Notes on a nanobody against a DUF3791 domain-containing protein from Bacteroides

The target is a DUF3791 domain-containing protein from Bacteroides, and the chain used here may be one domain of it. The binder is a nanobody, a single antibody domain that meets its target mainly through three loops, CDR1, CDR2 and CDR3. Both chains are numbered sequentially from their first residue, not by an antibody scheme.

Target sequence: MEQFSDNEIRYAVNSIAKDIITRLVEVEGLSILEAMRLFIQSETFAKLQNVKTGLVFQSYLYIYSFLENEMKKGISE

Starting binder sequence: QVQLQESGGGLVQAGDSLRLSCTTSGSTISLYKIGWFRQAPGEEREFGASIFGRTIISYADSVKGRFTISRDNAKNTVYLQMNSLKAEDTAVYYCAALPIFTPRGFGEFQYWGQGTQVTVSS

Structure prediction before any mutation:
Amino acid sequence: MEQFSDNEIRYAVNSIAKDIITRLVEVEGLSILEAMRLFIQSETFAKLQNVKTGLVFQSYLYIYSFLENEMKKGISE
Amino acid sequence: QVQLQESGGGLVQAGDSLRLSCTTSGSTISLYKIGWFRQAPGEEREFGASIFGRTIISYADSVKGRFTISRDNAKNTVYLQMNSLKAEDTAVYYCAALPIFTPRGFGEFQYWGQGTQVTVSS
């Protein structure tokens, strides 16, 4: 039976965020501060923090795919 | 604040190629998506292509396969390579720096260049 405290969720979110920020730096060439600022402003991060979405229980690469789609869309479509 | 300057427009024949340049300057430009839009007289401005970072690239269906967006960070320049040009590509082409997302809290401004005319004759 899965039962997660607020602290366990916060730890998981922070771990995933570190991985996503690292990938933004390595793949897209952002500085660490730029990657942090970009990610925390994203809808993907908002969903990650909301346990009801279930996103926190997925792999960081799956979560990153949401961020990639978000970055591609914007007002351009 | 961000500033953008387009160049490279002109008159060409159908089937020709043309490369547009967008020179960018200003603080925080790295957090903006750089895009190319176009507008023919009497029509709404239409998305063409955009780039963010190294790999986040999007194209409108109408230009996919014919246009390529790229950048040279050393020159602070974003390019639009336009191949197999058609009469319907005739428009003023605008470079823009656009927010990557709608951020939570405060909004970001959009910045636009002056435009460069592209005319494709038959």

Structures and outcomes alike come from computation, not measurement, and may not reflect real binding.

In the starting model, all three loops touch the target. From CDR1, the binder's S30 hydrogen-bonds to the target's E34, L31 packs against E34 and R37, and K33 uses its side chain to hydrogen-bond to the backbone of M71 and K72. From CDR2, F52 sits among L30, L38 and M71, while R54 and T55 gather around E28. I56 lies over E28, M71 and K72, and S58 bonds to the backbone of K72. From CDR3, L98 rests on I75, I100 on L38 and M71, and F101 on a wider patch made of L38, Q41, S42, E70 and M71. The framework residue F47 touches S76. The surface is thus mixed: greasy side chains in the middle, with charged groups and exposed backbone around them.

The opening variant carries two replacements, F52R in CDR2 and Q110Y in CDR3. It is predicted to bind far worse, so the starting design remains the running best. F52 had been packing on the target's L30, L38 and M71, whereas Q110 had no steady contact. The model finds no trustworthy placement for the variant, so its new contacts cannot be read. A plausible reason is that a charged arginine is a poor substitute for an aromatic ring among greasy neighbors.

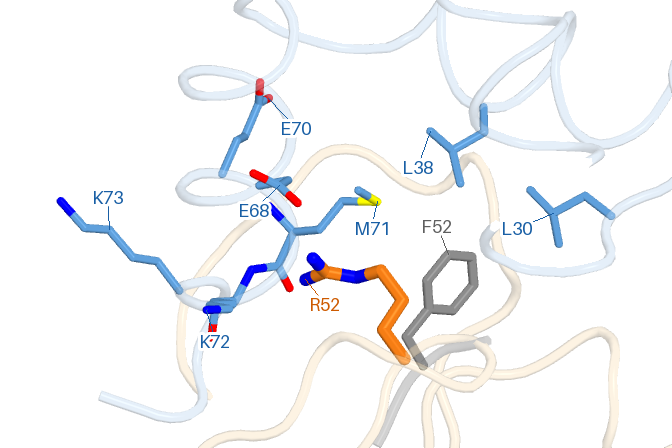
Close-up of F52R, laid onto the earlier design's pose, with the old side chain in gray, the new one in orange and target residues including L30, L38 and M71 in blue. The close-ups each come from a single predicted structure, whose polar contacts are dashed; the text goes by what most predictions agree on, which may be fewer bonds.

The next variant pairs S30D in CDR1 with T55L in CDR2. Predicted affinity is far lower, and the starting design stays in place. D30 loses the hydrogen bond that S30 made to the target's E34. L55 keeps the backbone hydrogen bond to E28 but gives up the side-chain bond and the packing there. Leucine has no polar group to offer E28, which probably contributes, though the two replacements are not separated. Nearby, the binder's F101 drops S42 and E70 and touches R37 instead.

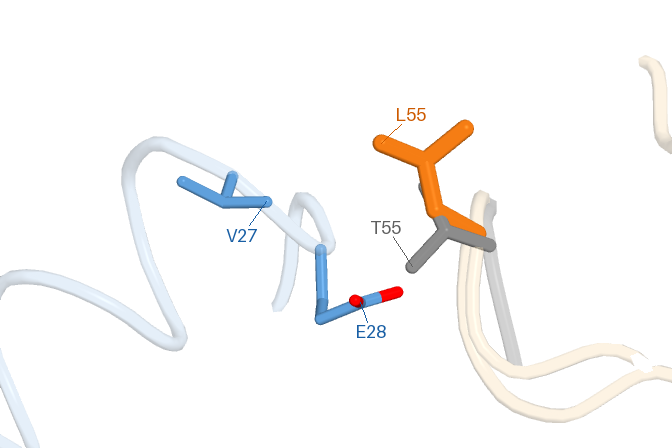
Close-up of T55L with the target's V27 and E28.

R54H in CDR2 is tried together with Q110D in CDR3. The predicted affinity is about unchanged, and the running best is kept. H54 no longer makes the side-chain hydrogen bond to the backbone of the target's E26, but it retains both the backbone bond to E28 and the packing on it. Position 110 is without steady contact before and after. The inference is that the contacts at E28 matter more here than the one to E26.

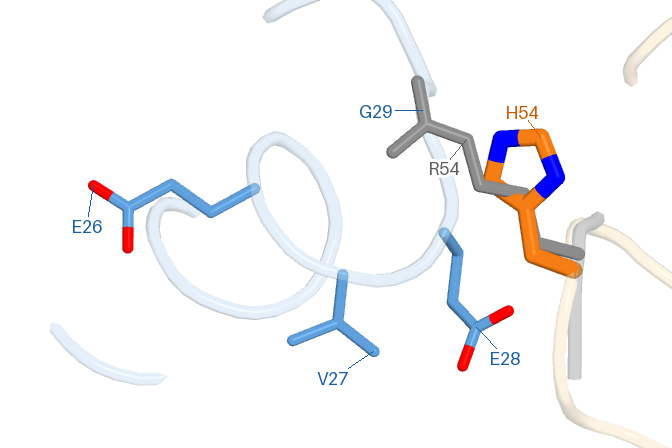
Close-up of R54H with the target's E26, V27, E28 and G29.

Two CDR3 replacements come next, F101R and P103R. This variant is predicted to bind worse, so the starting design still leads. F101 had covered the target's L38, Q41, S42, E70 and M71; R101 holds none of them steadily. R103, at a position that had no contact, only grazes Q41. The whole binder shifts, and contacts from L31 to R37 and from T55 to E28 disappear. Losing a large aromatic surface is a likely cause.

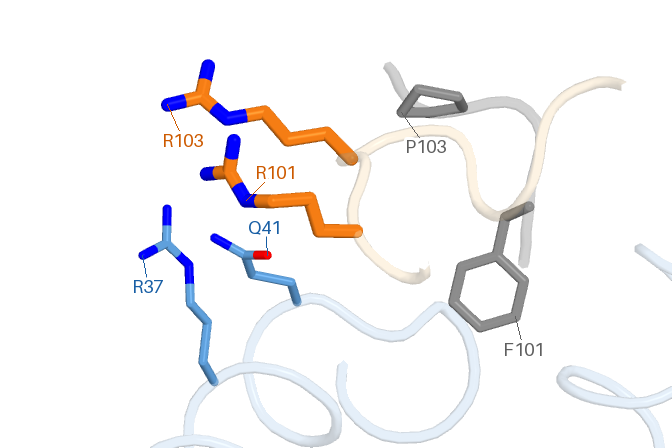
Close-up of F101R and P103R, with the old binder laid onto the new pose, near the target's R37 and Q41.

In CDR1, S30G and K33V are made together. The variant is predicted to diminish binding by a large margin and is not carried forward. S30 had bonded to the target's E34, and K33 to the backbone of M71 and K72. Since the model settles on no reliable pose, what replaces those contacts is unknown. Valine cannot make the hydrogen bond that lysine's side chain made, which may be part of the loss.

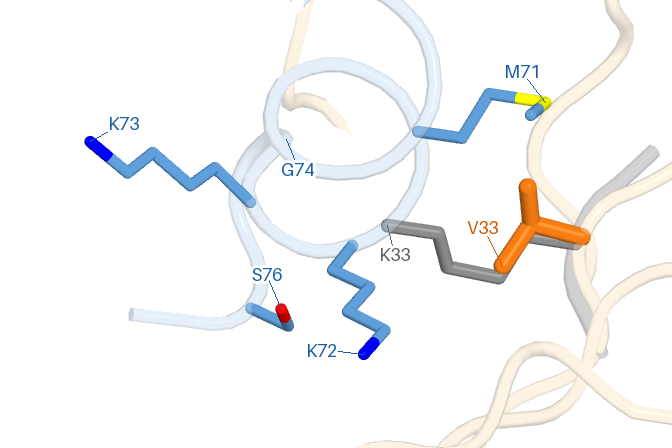
Close-up of K33V, laid onto the earlier design's pose, with target residues including M71, K72 and K73.

S30G returns alongside S58N in CDR2 and I100S in CDR3. Predicted affinity is lower, and the starting design remains the running best. G30 still reaches the target's E34, now through its own backbone, and N58 keeps the bond to the backbone of K72. The clearest change is at position 100, where isoleucine had packed on L38 and M71 and serine makes only slight contact with L38. A small polar side chain probably fills this greasy spot too poorly.

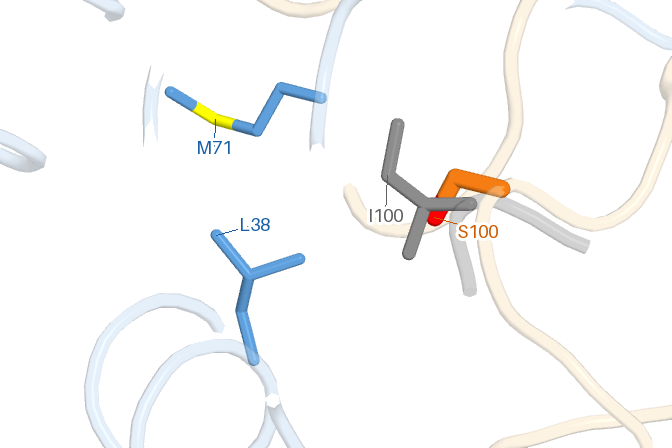
Close-up of I100S with the target's L38 and M71.

This variant combines K33V in CDR1 with F101R and P103R in CDR3. It is predicted to bind far worse, and the running best does not change. V33 trades the lysine's bond to the target backbone for packing on I75. R101 keeps only a faint touch on Q41, R103 has no steady contact, and the pose moves. The same two arginines without K33V cost less, so in this setting the valine seems to add to the loss.

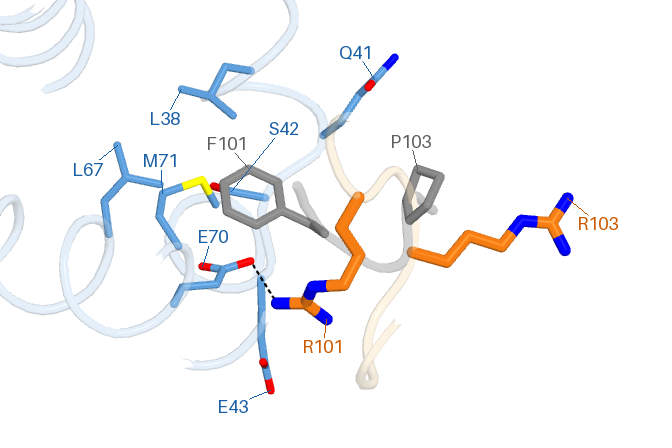
Close-up of F101R and P103R with target residues including L38, Q41, S42 and E70.

S30G is now paired with L98R in CDR3. The variant is predicted to bind better and becomes the running best. G30 bonds to the target's E34 through its backbone, as S30 had done through its side chain. L98 had packed on I75; R98 instead hydrogen-bonds to the backbone of G74. The binder's L31 also gains contact with L38. Arginine's polar, charged end suits exposed backbone, a reasonable inference for the gain, but the pair is not split and neither replacement earns sole credit.

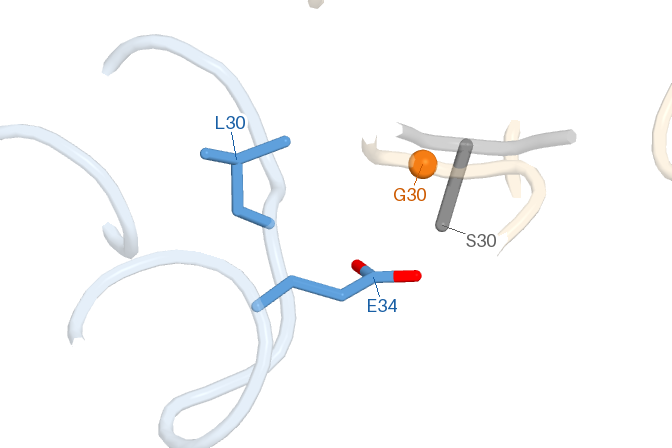
Close-up of S30G with the target's L30 and E34.

On this new background, K33D in CDR1 joins S50F in CDR2. Predicted affinity is far lower, so the design with G30 and R98 stays. D33 loses the bond to the backbone of the target's M71 and only grazes I75. F50, where serine had no steady contact, now packs on I75. Yet the pose shifts, L31 lets go of R37 and L38, and T55 no longer packs on E28. The bulky ring may gain its own contact at the expense of the others.

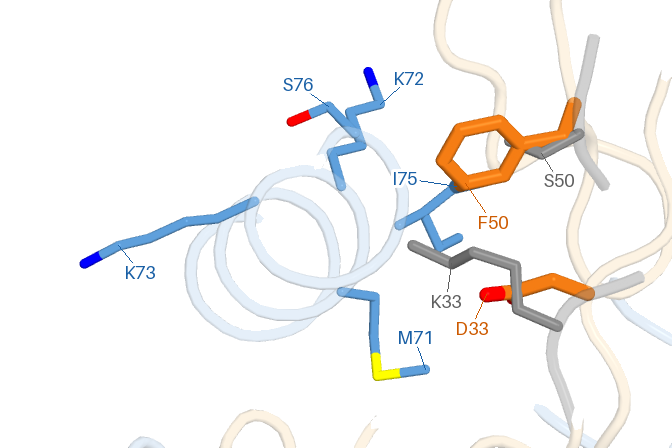
Close-up of K33D and S50F with the target's M71, K72, K73, I75 and S76.

T28S in CDR1 and S50I in CDR2 follow. This variant is predicted to bind worse and is left behind. On paper both positions gain: S28 forms a hydrogen bond to the target's R37, where T28 had only brushed E34 and R37, and I50 packs on I75. The listed contacts therefore do not explain the drop.

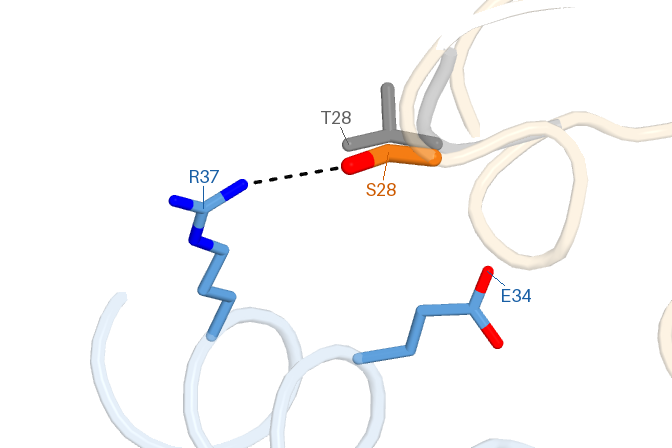
Close-up of T28S with the target's E34 and R37.

Three replacements are made at once: R54Y in CDR2, and R98N and F101W in CDR3. They are predicted to diminish binding greatly, and the running best holds. Y54 keeps its contacts with the target's E28 and adds G29, so little seems lost there. N98, however, no longer bonds to the backbone of G74, and W101 merely skims R37 and Q41 where phenylalanine had packed on five residues. Tryptophan is aromatic too, so its larger size may be what fits badly.

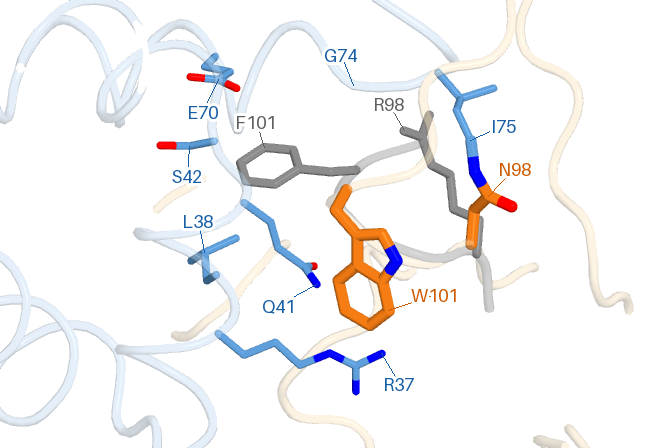
Close-up of R98N and F101W with target residues including L38, Q41, E70 and G74.

G30T in CDR1 is combined with S50Q and S58A in CDR2. The variant is predicted to bind far worse, leaving the running best unchanged. T30 still bonds to the target's E34, but through its side chain rather than its backbone. Q50 packs on I75, A58 touches it lightly, and K33 gains a bond to the backbone of K73. Nothing in these contacts accounts for so large a loss.

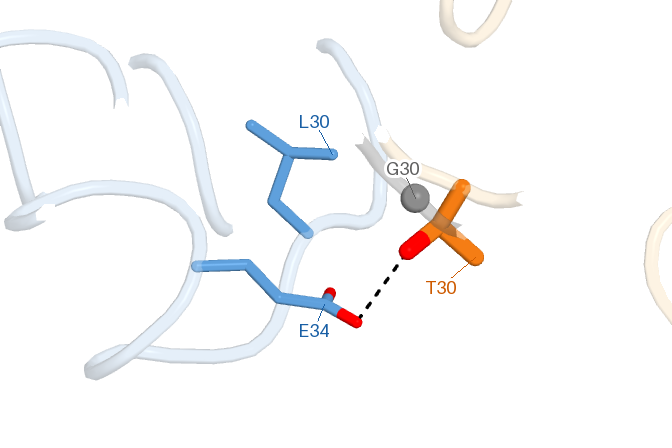
Close-up of G30T with the target's L30 and E34.

Two neighbors in CDR1 change, G30H and L31I. Predicted affinity is far lower, and the variant is set aside. H30 packs on the target's E34 but loses the backbone hydrogen bond that G30 made to it. I31 stays against E34 while giving up R37 and L38. Isoleucine, though just as greasy, seems to cover this patch less fully than leucine.

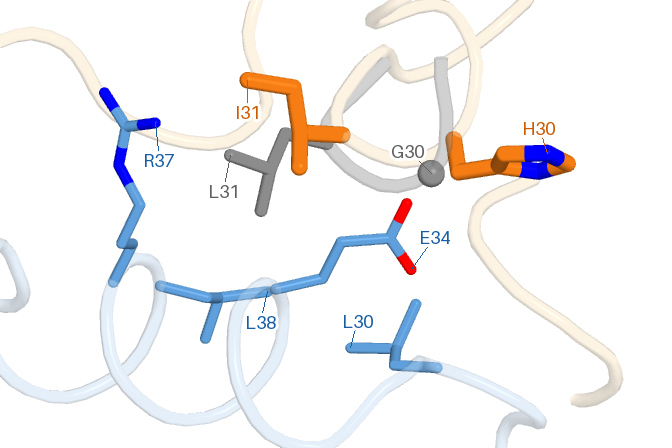
Close-up of G30H and L31I with the target's L30, E34, R37 and L38.

T28D and K33V in CDR1 are joined by I100M in CDR3. The variant is predicted to boost binding and becomes the new running best. D28 forms a salt bridge with the target's R37, although it also lies near the like-charged E34. V33 exchanges a bond to the backbone of M71 for packing on I75, and M100 packs on L38, M71 and G74 where isoleucine had held only M71. Around them, S50 and I56 reach I75 and F106 reaches G74, while F101 loses M71. The new opposite-charge pair is a likely help, but the three replacements are not tested apart.

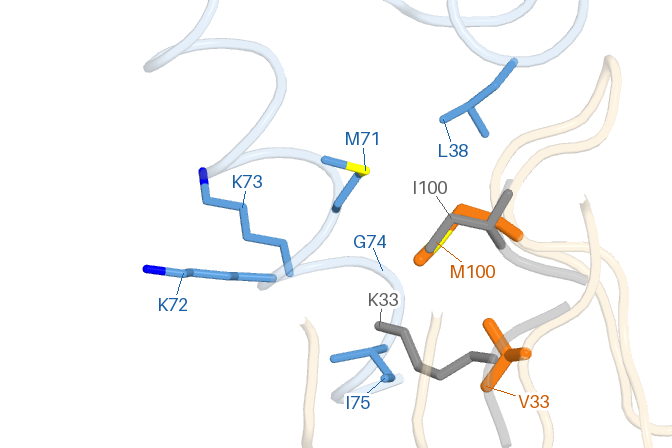
Close-up of K33V and I100M with the target's L38, M71, K72, K73, G74 and I75.

From there, G30Y in CDR1, I57N in CDR2 and M100Y in CDR3 are made together. The variant is predicted to bind worse, and the running best stays. Y30 loses the backbone bond to the target's E34 and only skims G29, L30 and E34. N57 makes faint contacts, much as I57 did. Y100 still packs on L38 and M71, swapping G74 for I75. The lost bond at position 30 may matter, but other contacts come and go, so the cause stays open.

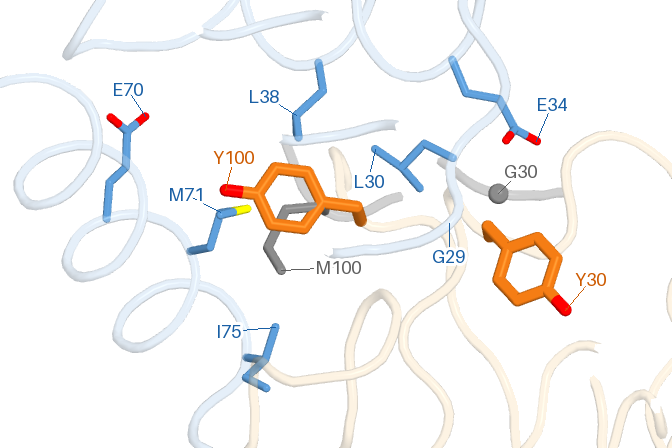
Close-up of G30Y and M100Y with target residues including L30, E34, L38 and M71.

I56T in CDR2 is paired with M100V in CDR3. Predicted affinity is far lower, and the running best is again retained. T56 keeps the target's K72 and I75 but loses E28 and M71. V100 holds only G74, having dropped L38 and M71. Both new side chains are smaller, which probably leaves the greasy center around M71 less well covered.

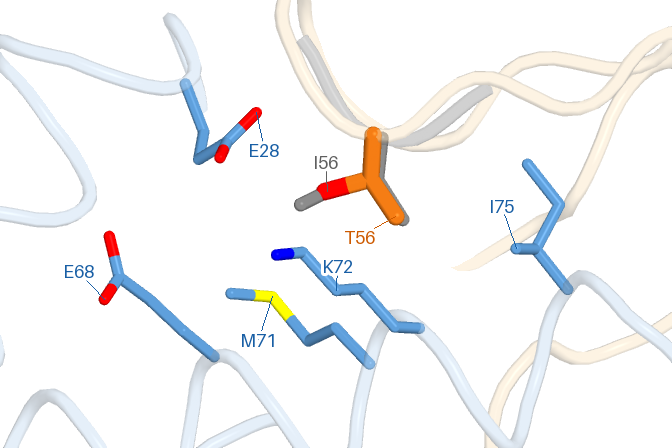
Close-up of I56T with the target's E28, E68, M71, K72 and I75.

The overall best is therefore the design carrying T28D, S30G, K33V, L98R and I100M relative to the start. It is predicted to bind far better than the starting design, with a confidently modelled interface.

Final binder sequence: QVQLQESGGGLVQAGDSLRLSCTTSGSDIGLYVIGWFRQAPGEEREFGASIFGRTIISYADSVKGRFTISRDNAKNTVYLQMNSLKAEDTAVYYCAARPMFTPRGFGEFQYWGQGTQVTVSS

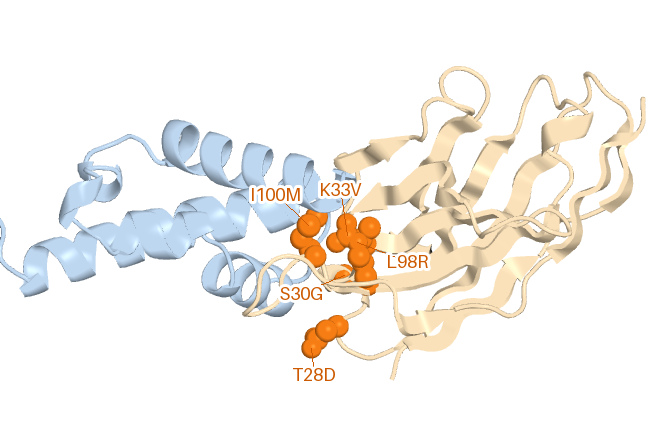
The whole final complex, target in pale blue and binder in pale orange, with the side chains that differ from the start as orange spheres.

What the predictions favor is a greasy center with polar contacts around it. For the target's L30, L38 and M71, they favor an aromatic F52, a broad I56 and a flexible, medium-sized M100; serine, valine and tyrosine at position 100 all appear in weaker variants. F101 belongs beside L38, Q41, S42 and E70, and neither arginine nor tryptophan replaces it well. L31 is best left as leucine against E34, R37 and L38.

Around that center, the predictions favor T55 at E28, where it bonds through both backbone and side chain. R54 tolerates histidine, as long as the E28 contacts remain. An acid at position 28 can pair with R37, and arginine at position 98 can reach the backbone of G74, though each arrived with other replacements. Glycine at position 30 keeps a backbone bond to E34, and the larger side chains tried there all sit in weaker variants. At position 33, valine appears in both losing and winning company, so its value seems to depend on its surroundings, while aspartate appears only in a loss.

The patterns to avoid are charge placed in the greasy center, trimmed side chains near M71, and extra bulk at position 50, where phenylalanine, isoleucine and glutamine all touch I75 yet all belong to weaker variants. A new contact is not by itself a sign of a better design. Because most replacements were made in groups, these lessons are best held as leads to test one at a time.